The target is a Trm112 family protein from Planctomycetota.

Target sequence: MTHRKTNPLQRVIDLELLQLLCCPVDRSPLHEAGPDLLNAINEAIQKNALYTLSGRPVQKQVHGVLVRRDNSVGYLIHDFIPALIGEEGVDLAPFERVSLS

Starting nanobody, numbered sequentially along the chain like the target: QVQLQESGGGLVQAGGSLRLSCAASGTISSIIYTGWYRQAPGKEREFVATIYINGGTLYADSVKGRFTISRDNAKNTVYLQMNSLKPEDTAVYYCAVRLPNYGGYAGEGLYWGQGTQVTVSS

Predicted structure:
């Protein structure tokens, strides 16, 4: 598994590593967001319309998002480092339309 | 400690307009966002629109261009202006406010109103 790619919007986290990660709150499995959700989140960041659950504004574009199995919370990947801290998660309810498409 | 009161629902013909209000009261620290969601009979609740503390907005694709969310900070009230209504917009509309949540559970710090019915006849 490699992070270098010839296609845009490839996986940021090695699949072997991803299998070892879980939600820091409820330990449920995580998957990496597809390109539509990633783009929607980065557009929201560009519009200053994204906050963590603790109320911290998210101001830097992300390389990826790890999504909990129930699709309710996402954990942001900055500089290829996932932020697996419960209060740093983002509420995905405003993006559920993207998840369906 | 947070109380939300929705109003402005009702019966309207297709193509018409309604304005929903969500007034917040009680012990309110910083509201991160206020959002509108809706639930039609037999369907899951779905996102409609959100306005964040900094004024940023997000909309569901199904309502873009027809619905506008806004806020009056003096009244602690958020509005949803709904134009060009369609029968598919028929639902109970709920407002929700997000307060800071340090435990990491998406359901904590999220407070809901009791809902207001919107019915759009063809």
């Amino acid at each position: 598994m490699t992070h270098r790619k010839t296609n845009p919007l490839q996986r940021v986290i090695d699949l072997e590593l991803l299998q070892l990660l879980c939600c820091p709150v409820d330990r449920s499995p995580l998957h990496e967001a597809g390109p539509d959700l990633l783009n929607a989140i980065n557009e929201a960041i560009q519009k200053n319309a994204l906050y963590t659950l603790s109320g911290r504004p998210v101001q830097k574009q992300v390389h990826g998002v790890l999504v909990r199995r129930d699709n309710s919370v996402g954990y942001l990947i900055h500089d290829f480092i996932p932020a697996l801290i419960g209060e740093e998660g983002v509420d995905l309810a405003p993006f559920e339309r993207v998840s369906l498409s | 400690q947070v109380q939300l009161q929705e109003s402005g629902g009702g019966l309207v013909q297709a193509g018409g307009s309604l304005r929903l209000s969500c007034a917040a009261s009680g012990t309110i620290s910083s509201i991160i966002y206020t959002g509108w969601y809706r639930q039609a009979p037999g369907k899951e609740r779905e996102f409609v629109a959100t306005i964040y503390i900094n004024g940023g907005t997000l909309y569901a694709d199904s309502v873009k261009g027809r619905f506008t969310i806004s806020r009056d900070n003096a009244k602690n009230t958020v509005y949803l202006q709904m134009n060009s209504l369609k029968p598919e917009d028929t639902a109970v509309y709920y407002c929700a406010v997000r307060l800071p949540n340090y435990g990491g559970y998406a359901g904590e710090g999220l407070y809901w109103g009791q809902g207001t019915q919107v019915t759009v006849s063809s």

The structures and binding effects below may be plausible, but all are computed and none is measured.

Variant 1, p.Ile53Val/p.Arg98Lys, is predicted to weaken binding greatly relative to the template, the best design so far. In the template, CDR2 Ile53 rests against target Tyr51, and CDR3 Arg98 forms a salt bridge with target Asp91. Both replacements are shorter but chemically similar. The variant has no reliable pose, so neither can be singled out.

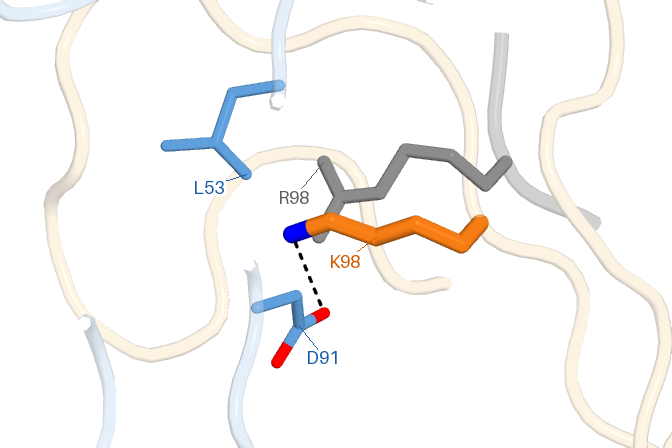
The p.Arg98Lys change beside target Leu53 and Asp91, with the old side chain gray, the new one orange and target residues blue. Only one of the repeated predictions is pictured each time, with dashes for its possible hydrogen bonds; the discussion ignores those that don't recur across predictions.

Variant 2, p.Asn54Arg/p.Gly104His, likely makes the nanobody a far looser binder. CDR2 Asn54 normally hydrogen-bonds to the backbone of target Asn48 and lies against Tyr51, while CDR3 Gly104 grazes target Val25, Leu53, Gly86 and Glu87. The larger side chains may not fit, although their placement is uncertain.

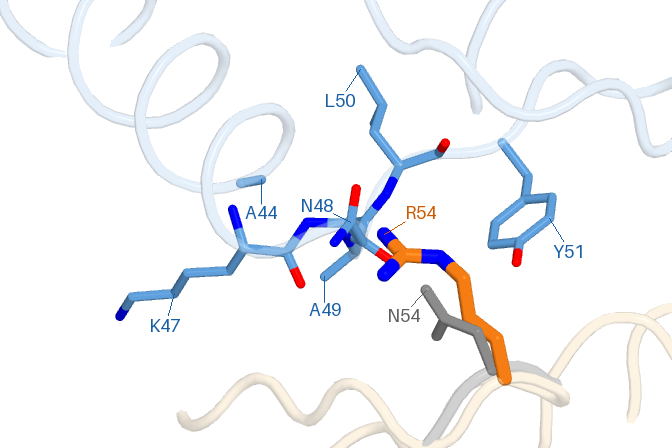
The p.Asn54Arg change, overlaid on the template pose, near target Asn48 and Tyr51.

As for variant 3, p.Ile32Ser/p.Asn101Trp, the modelled binder ends up binding much worse, with no dependable pose. CDR1 Ile32 covers target Tyr51 and Gly55, and CDR3 Asn101 makes a backbone-to-backbone hydrogen bond with target Leu53. Serine gives up nonpolar surface, and tryptophan could crowd the backbone pairing.

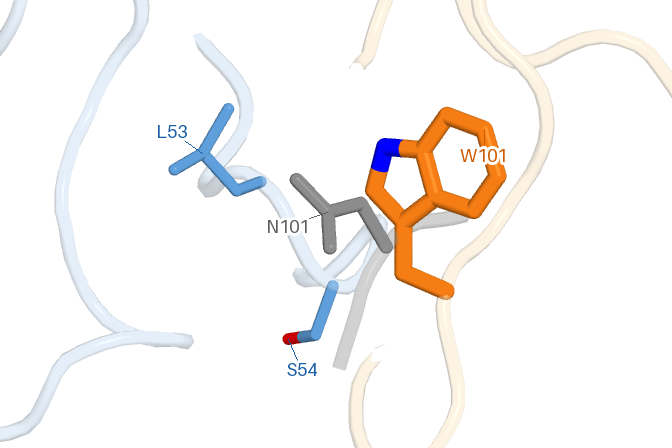
The p.Asn101Trp change, overlaid on the template pose, near target Leu53 and Ser54.

Variant 4, p.Asn54Thr/p.Asn101Arg, is expected to weaken binding to the target. It replaces the two asparagines that hydrogen-bond to the target backbone at Asn48 and Leu53. Threonine has less reach and arginine adds length and charge, but the pose is too uncertain to show which matters.

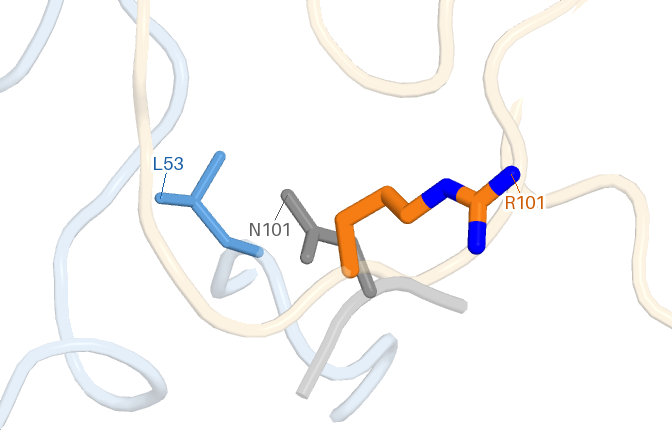
The p.Asn101Arg change beside target Leu53.

The interaction between the target and variant 5, p.Asn54Thr/p.Tyr102Phe, is predicted to suffer badly. CDR3 Tyr102 sits against target Ser54, and phenylalanine removes only its hydroxyl. No trustworthy pose emerges. Three losing variants now replace binder Asn54, which suggests that its bond to target Asn48 matters.

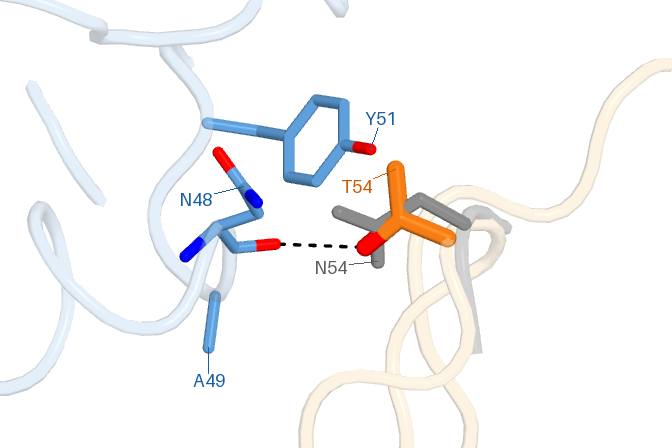
The p.Asn54Thr change near target Asn48, Ala49 and Tyr51.

With p.Arg98Ser/p.Tyr102Asn included, variant 6 is expected to underperform the template by a wide margin. Serine cannot form a salt bridge with target Asp91, and asparagine offers no ring to target Ser54. Either loss could explain why the model finds no settled pose.

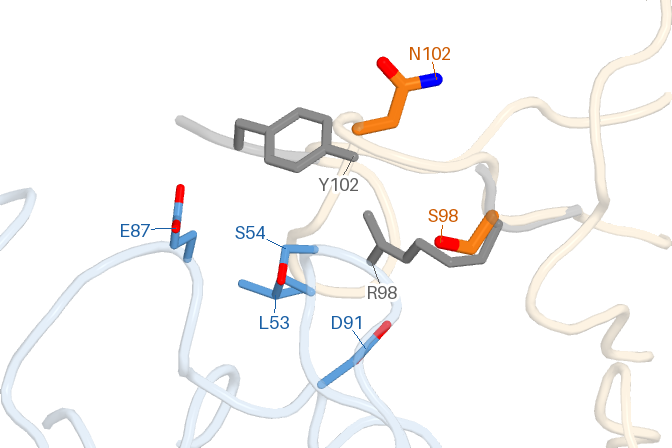
The p.Arg98Ser/p.Tyr102Asn changes, overlaid on the template pose, near target Ser54 and Asp91.

Variant 7, p.Thr57Ser/p.Asn101Gln, weakens predicted binding and leaves the pose in doubt. CDR2 Thr57 only brushes target Ala49, and glutamine lengthens Asn101 by one carbon. Since binder residue 101 hydrogen-bonds to target Leu53 through its backbone, the contacts offer no clear explanation.

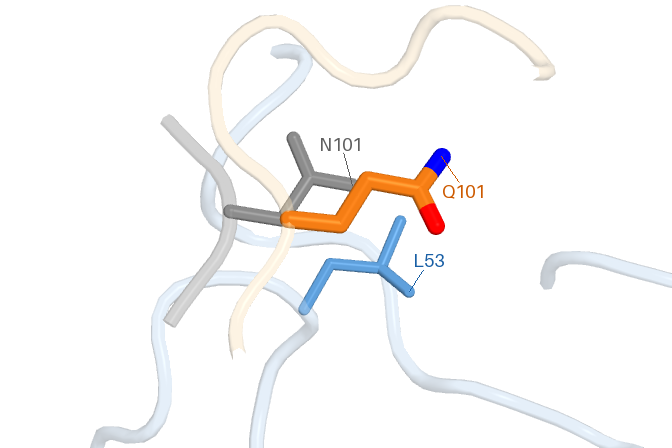
The p.Asn101Gln change beside target Leu53.

Variant 8, p.Leu58Met/p.Asn101Ile, likely binds far more loosely than the template, and cannot be placed with confidence. CDR2 Leu58 occupies a nonpolar patch formed by target Ala44, Ala49 and Phe95. Methionine is also nonpolar but more flexible, while branched isoleucine may disfavor the loop shape that meets target Leu53.

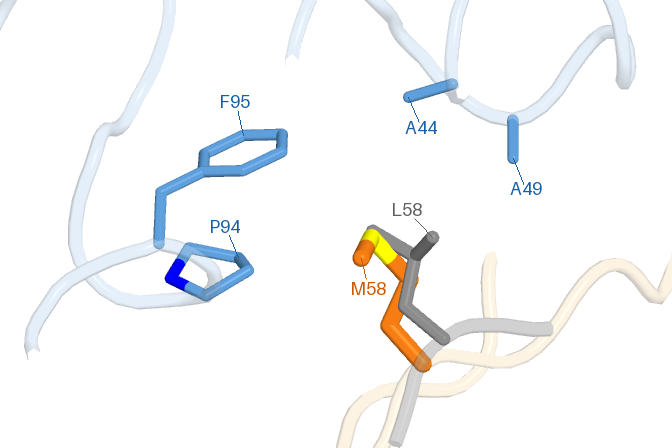
The p.Leu58Met change near target Ala44, Ala49 and Phe95.

As for variant 9, p.Gly56Ala/p.Tyr102Phe, the binder is computed to bind better. CDR2 Gly56 only skims target Lys47 and Ala49, whereas the new methyl group packs against Ala49, a plausible source of the gain. Phe102 keeps the contact with target Ser54, so the hydroxyl seems dispensable, which points to p.Asn54Thr as the problem in variant 5. Framework Phe47 loses its packing against target Glu96. Both changes enter the template.

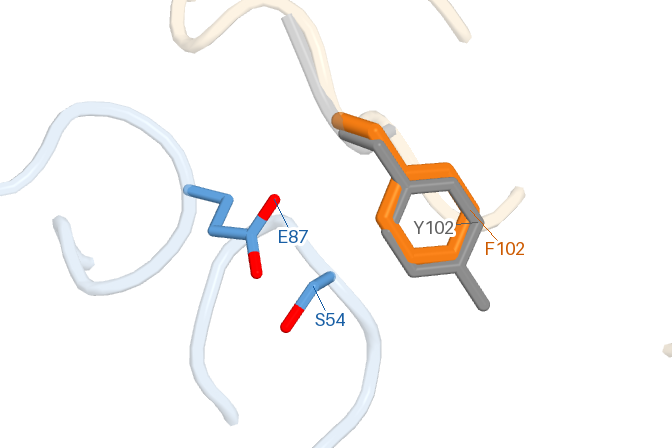
The p.Tyr102Phe change near target Ser54 and Glu87.

Variant 10, p.Leu58Tyr/p.Phe102Met, is predicted to weaken binding to the target sharply. Tyrosine may be too large for the patch at target Ala44, Ala49 and Phe95, and methionine replaces the flat ring on target Ser54 with a flexible chain. Without a credible pose, both explanations are tentative.

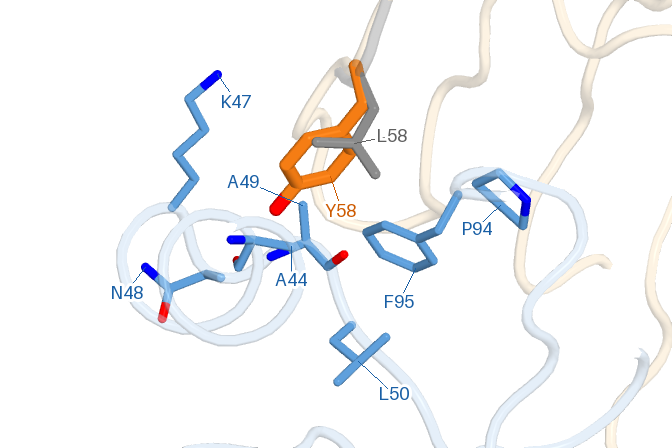
The p.Leu58Tyr change, overlaid on the template pose, near target Ala44, Ala49 and Phe95.

The modelled interaction between the target and variant 11, p.Pro100Tyr/p.Phe102Val, suffers heavily, and its geometry is unresolved. CDR3 Pro100 lightly touches target Leu53 and Ser54, where tyrosine would need much more room. Valine is the third nonaromatic residue at binder position 102 to accompany a large loss, hinting that a ring suits target Ser54.

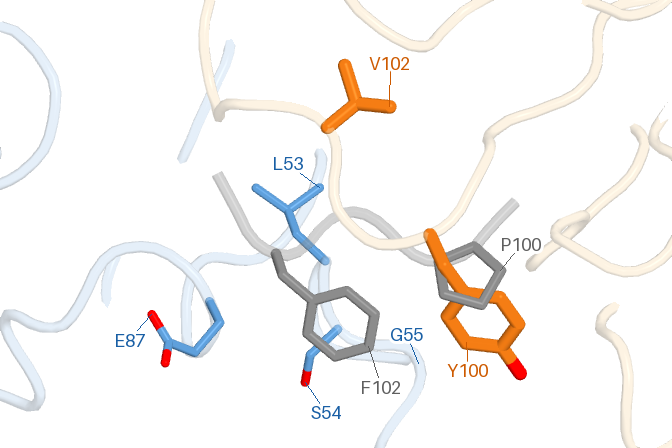
The p.Pro100Tyr/p.Phe102Val changes near target Leu53, Ser54 and Gly55.

Carrying p.Arg98Lys/p.Leu99Val, variant 12 is expected to underperform the template. Lys98 preserves the salt bridge and packs against target Asp91, while Val99, like leucine, just reaches target Leu53. Binder Tyr33 even gains contact with target Pro94, and framework Arg45 pairs with target Glu96. These contacts do not account for the decline.

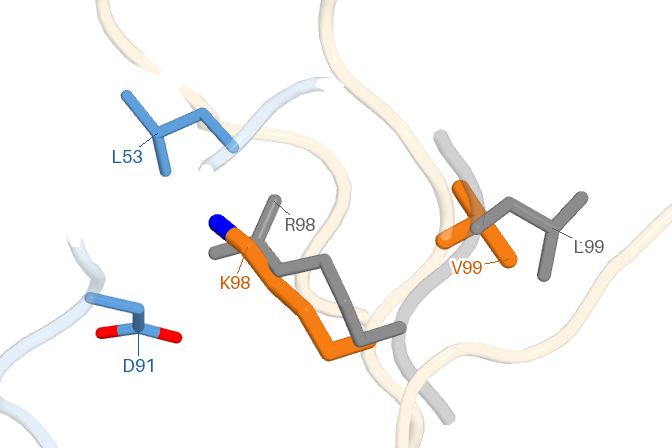
The p.Arg98Lys/p.Leu99Val changes near target Leu53 and Asp91.

Variant 13, p.Tyr33Phe/p.Asn101Gly, greatly weakens predicted binding, with no convincing pose. Phenylalanine lacks the hydroxyl through which CDR1 Tyr33 hydrogen-bonds to target Asp91. Glycine may loosen the loop where Asn101, in this template, pairs with the backbone of both target Leu53 and Ser54.

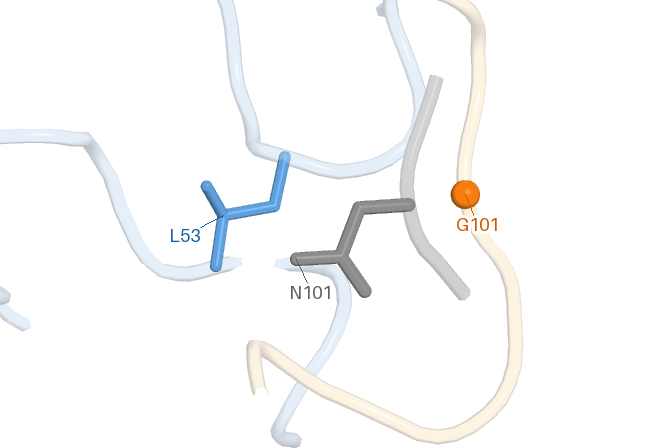
The p.Asn101Gly change beside target Leu53.

Variant 14, p.Tyr33His/p.Tyr105Asp, likely makes the nanobody a tighter binder. Histidine retains the hydrogen bond to target Asp91, which phenylalanine could not supply. In CDR3, Asp105 has much less contact with target Val25 than tyrosine does, but neighboring Ala106 now meets target Leu53, perhaps because the loop settles differently. The two changes cannot be separated, and both join the template.

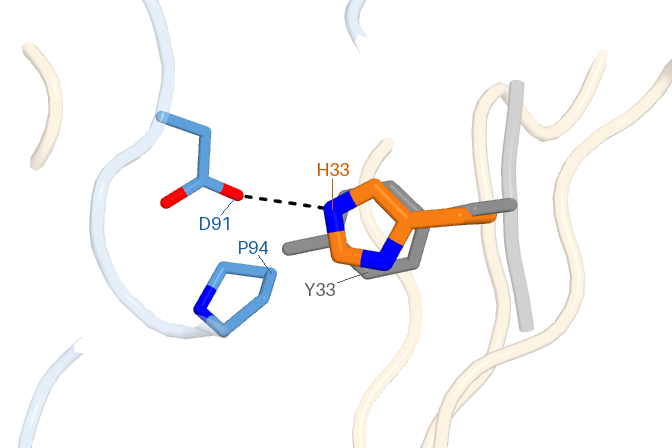
The p.Tyr33His change near target Asp91 and Pro94.

As for variant 15, p.Tyr52Thr/p.Leu99Tyr, the binder is predicted to end up binding far worse. CDR2 Tyr52 hydrogen-bonds to the backbone of target Ala49 and packs against Ala49 and Tyr51. Threonine is probably too short to do both, and Tyr99 adds bulk near target Leu53. The resulting pose is unreliable.

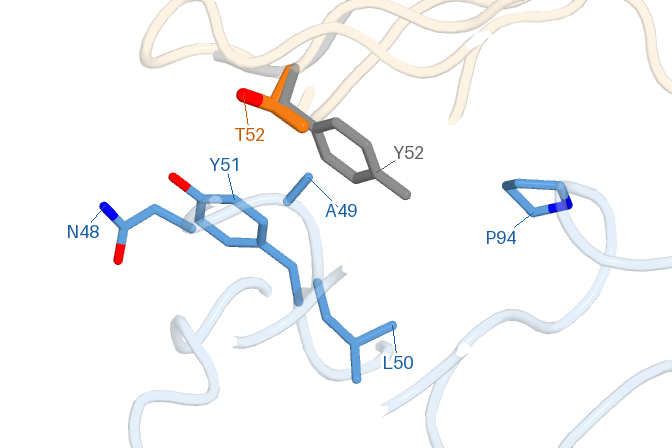
The p.Tyr52Thr change, overlaid on the template pose, near target Ala49, Leu50 and Tyr51.

Variant 16, p.Pro100Thr/p.Gly107Arg, strengthens computed binding to the target. Thr100 packs against target Ser54, which proline only grazes. CDR3 Gly107 has no lasting contact, but arginine reaches target Asp26 to form a salt bridge, despite the nearby positive charge of target Arg68. Binder Ile32, His33 and Tyr52 also gain contacts with target Leu53, Pro94 and Leu50, respectively. Either change may contribute, and the template takes both.

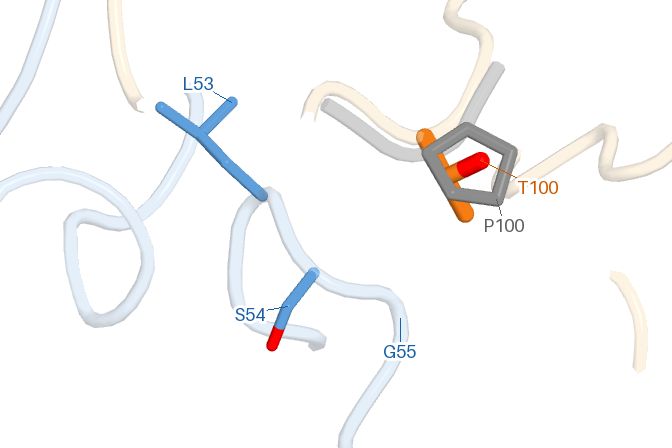
The p.Pro100Thr change near target Leu53, Ser54 and Gly55.

The interaction between the target and variant 17, p.Thr50Gly/p.Arg107Asn, is expected to suffer. Glycine removes the packing of CDR2 Thr50 on target Pro94. Neutral Asn107 gives up the salt bridge to target Asp26 and only brushes Arg68, Asp70 and Ser72. Binder His33 and Ala106 also lose their contacts with target Asp91 and Leu53, respectively. Together these losses probably outweigh any relief from charge repulsion.

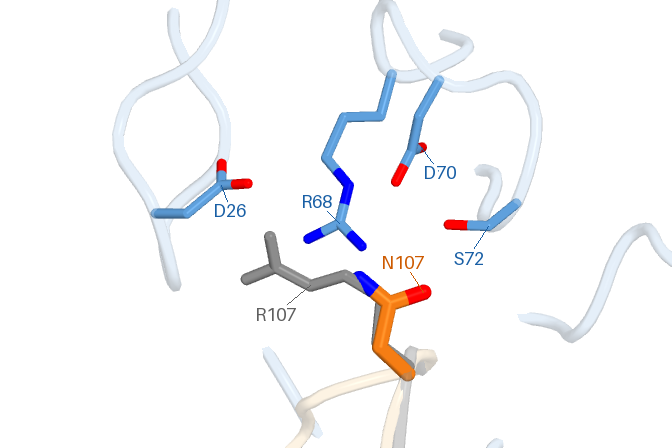
The p.Arg107Asn change near target Asp26, Arg68, Asp70 and Ser72.

With p.Tyr52Leu/p.Ala106Trp included, variant 18 is predicted to fall far behind the template, and has no well-defined pose. Leucine lacks the ring and hydroxyl that Tyr52 presents to target Ala49, Leu50 and Tyr51. Tryptophan may overfill the space where Ala106 meets target Leu53 and Val73.

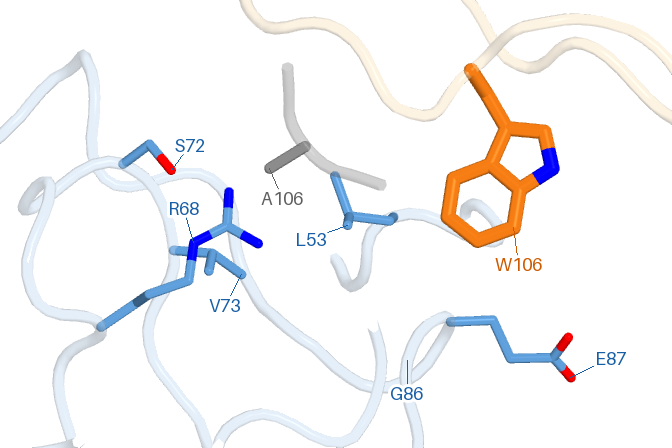
The p.Ala106Trp change, overlaid on the template pose, near target Leu53 and Val73.

The best design is variant 16, which carries p.Tyr33His/p.Gly56Ala/p.Pro100Thr/p.Tyr102Phe/p.Tyr105Asp/p.Gly107Arg. It has a confidently modelled interface and is predicted to bind far better than the starting nanobody.

Final sequence: QVQLQESGGGLVQAGGSLRLSCAASGTISSIIHTGWYRQAPGKEREFVATIYINGATLYADSVKGRFTISRDNAKNTVYLQMNSLKPEDTAVYYCAVRLTNFGGDAREGLYWGQGTQVTVSS

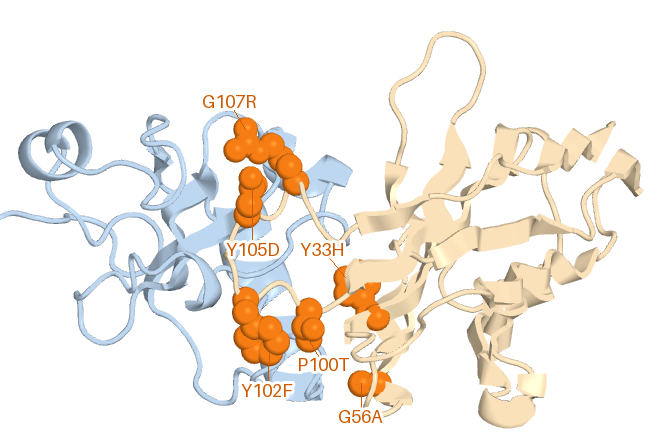
The whole final complex, with the target pale blue, the binder pale orange and side chains that differ from the start as orange spheres.

The predictions favor a binder that follows the target loop from Asn48 to Gly55. Binder Tyr52, Asn54 and Asn101 hydrogen-bond to its backbone, and Ile32 and Ile53 pack against target Tyr51. Small residues at binder positions 56, 100 and 106 fit against target Ala49, Ser54 and Leu53, respectively, with an aromatic ring at 102 also covering Ser54. Binder Leu58 suits the nonpolar patch by target Phe95, and Thr50 supports target Pro94.

Around this loop, the models favor partners for the target's charges: a hydrogen-bonding residue at binder position 33 and arginine at 98 for Asp91, and arginine at 107 for Asp26. Framework Arg45 and Glu46 add salt bridges to target Glu96 and Arg97.

The predictions argue against replacing binder Tyr52, Asn54, Leu58, Arg98 or Asn101, removing the ring at 102, or adding bulky rings at 99, 100, 104 or 106. Because every variant carries two changes, these preferences for individual positions remain inferences.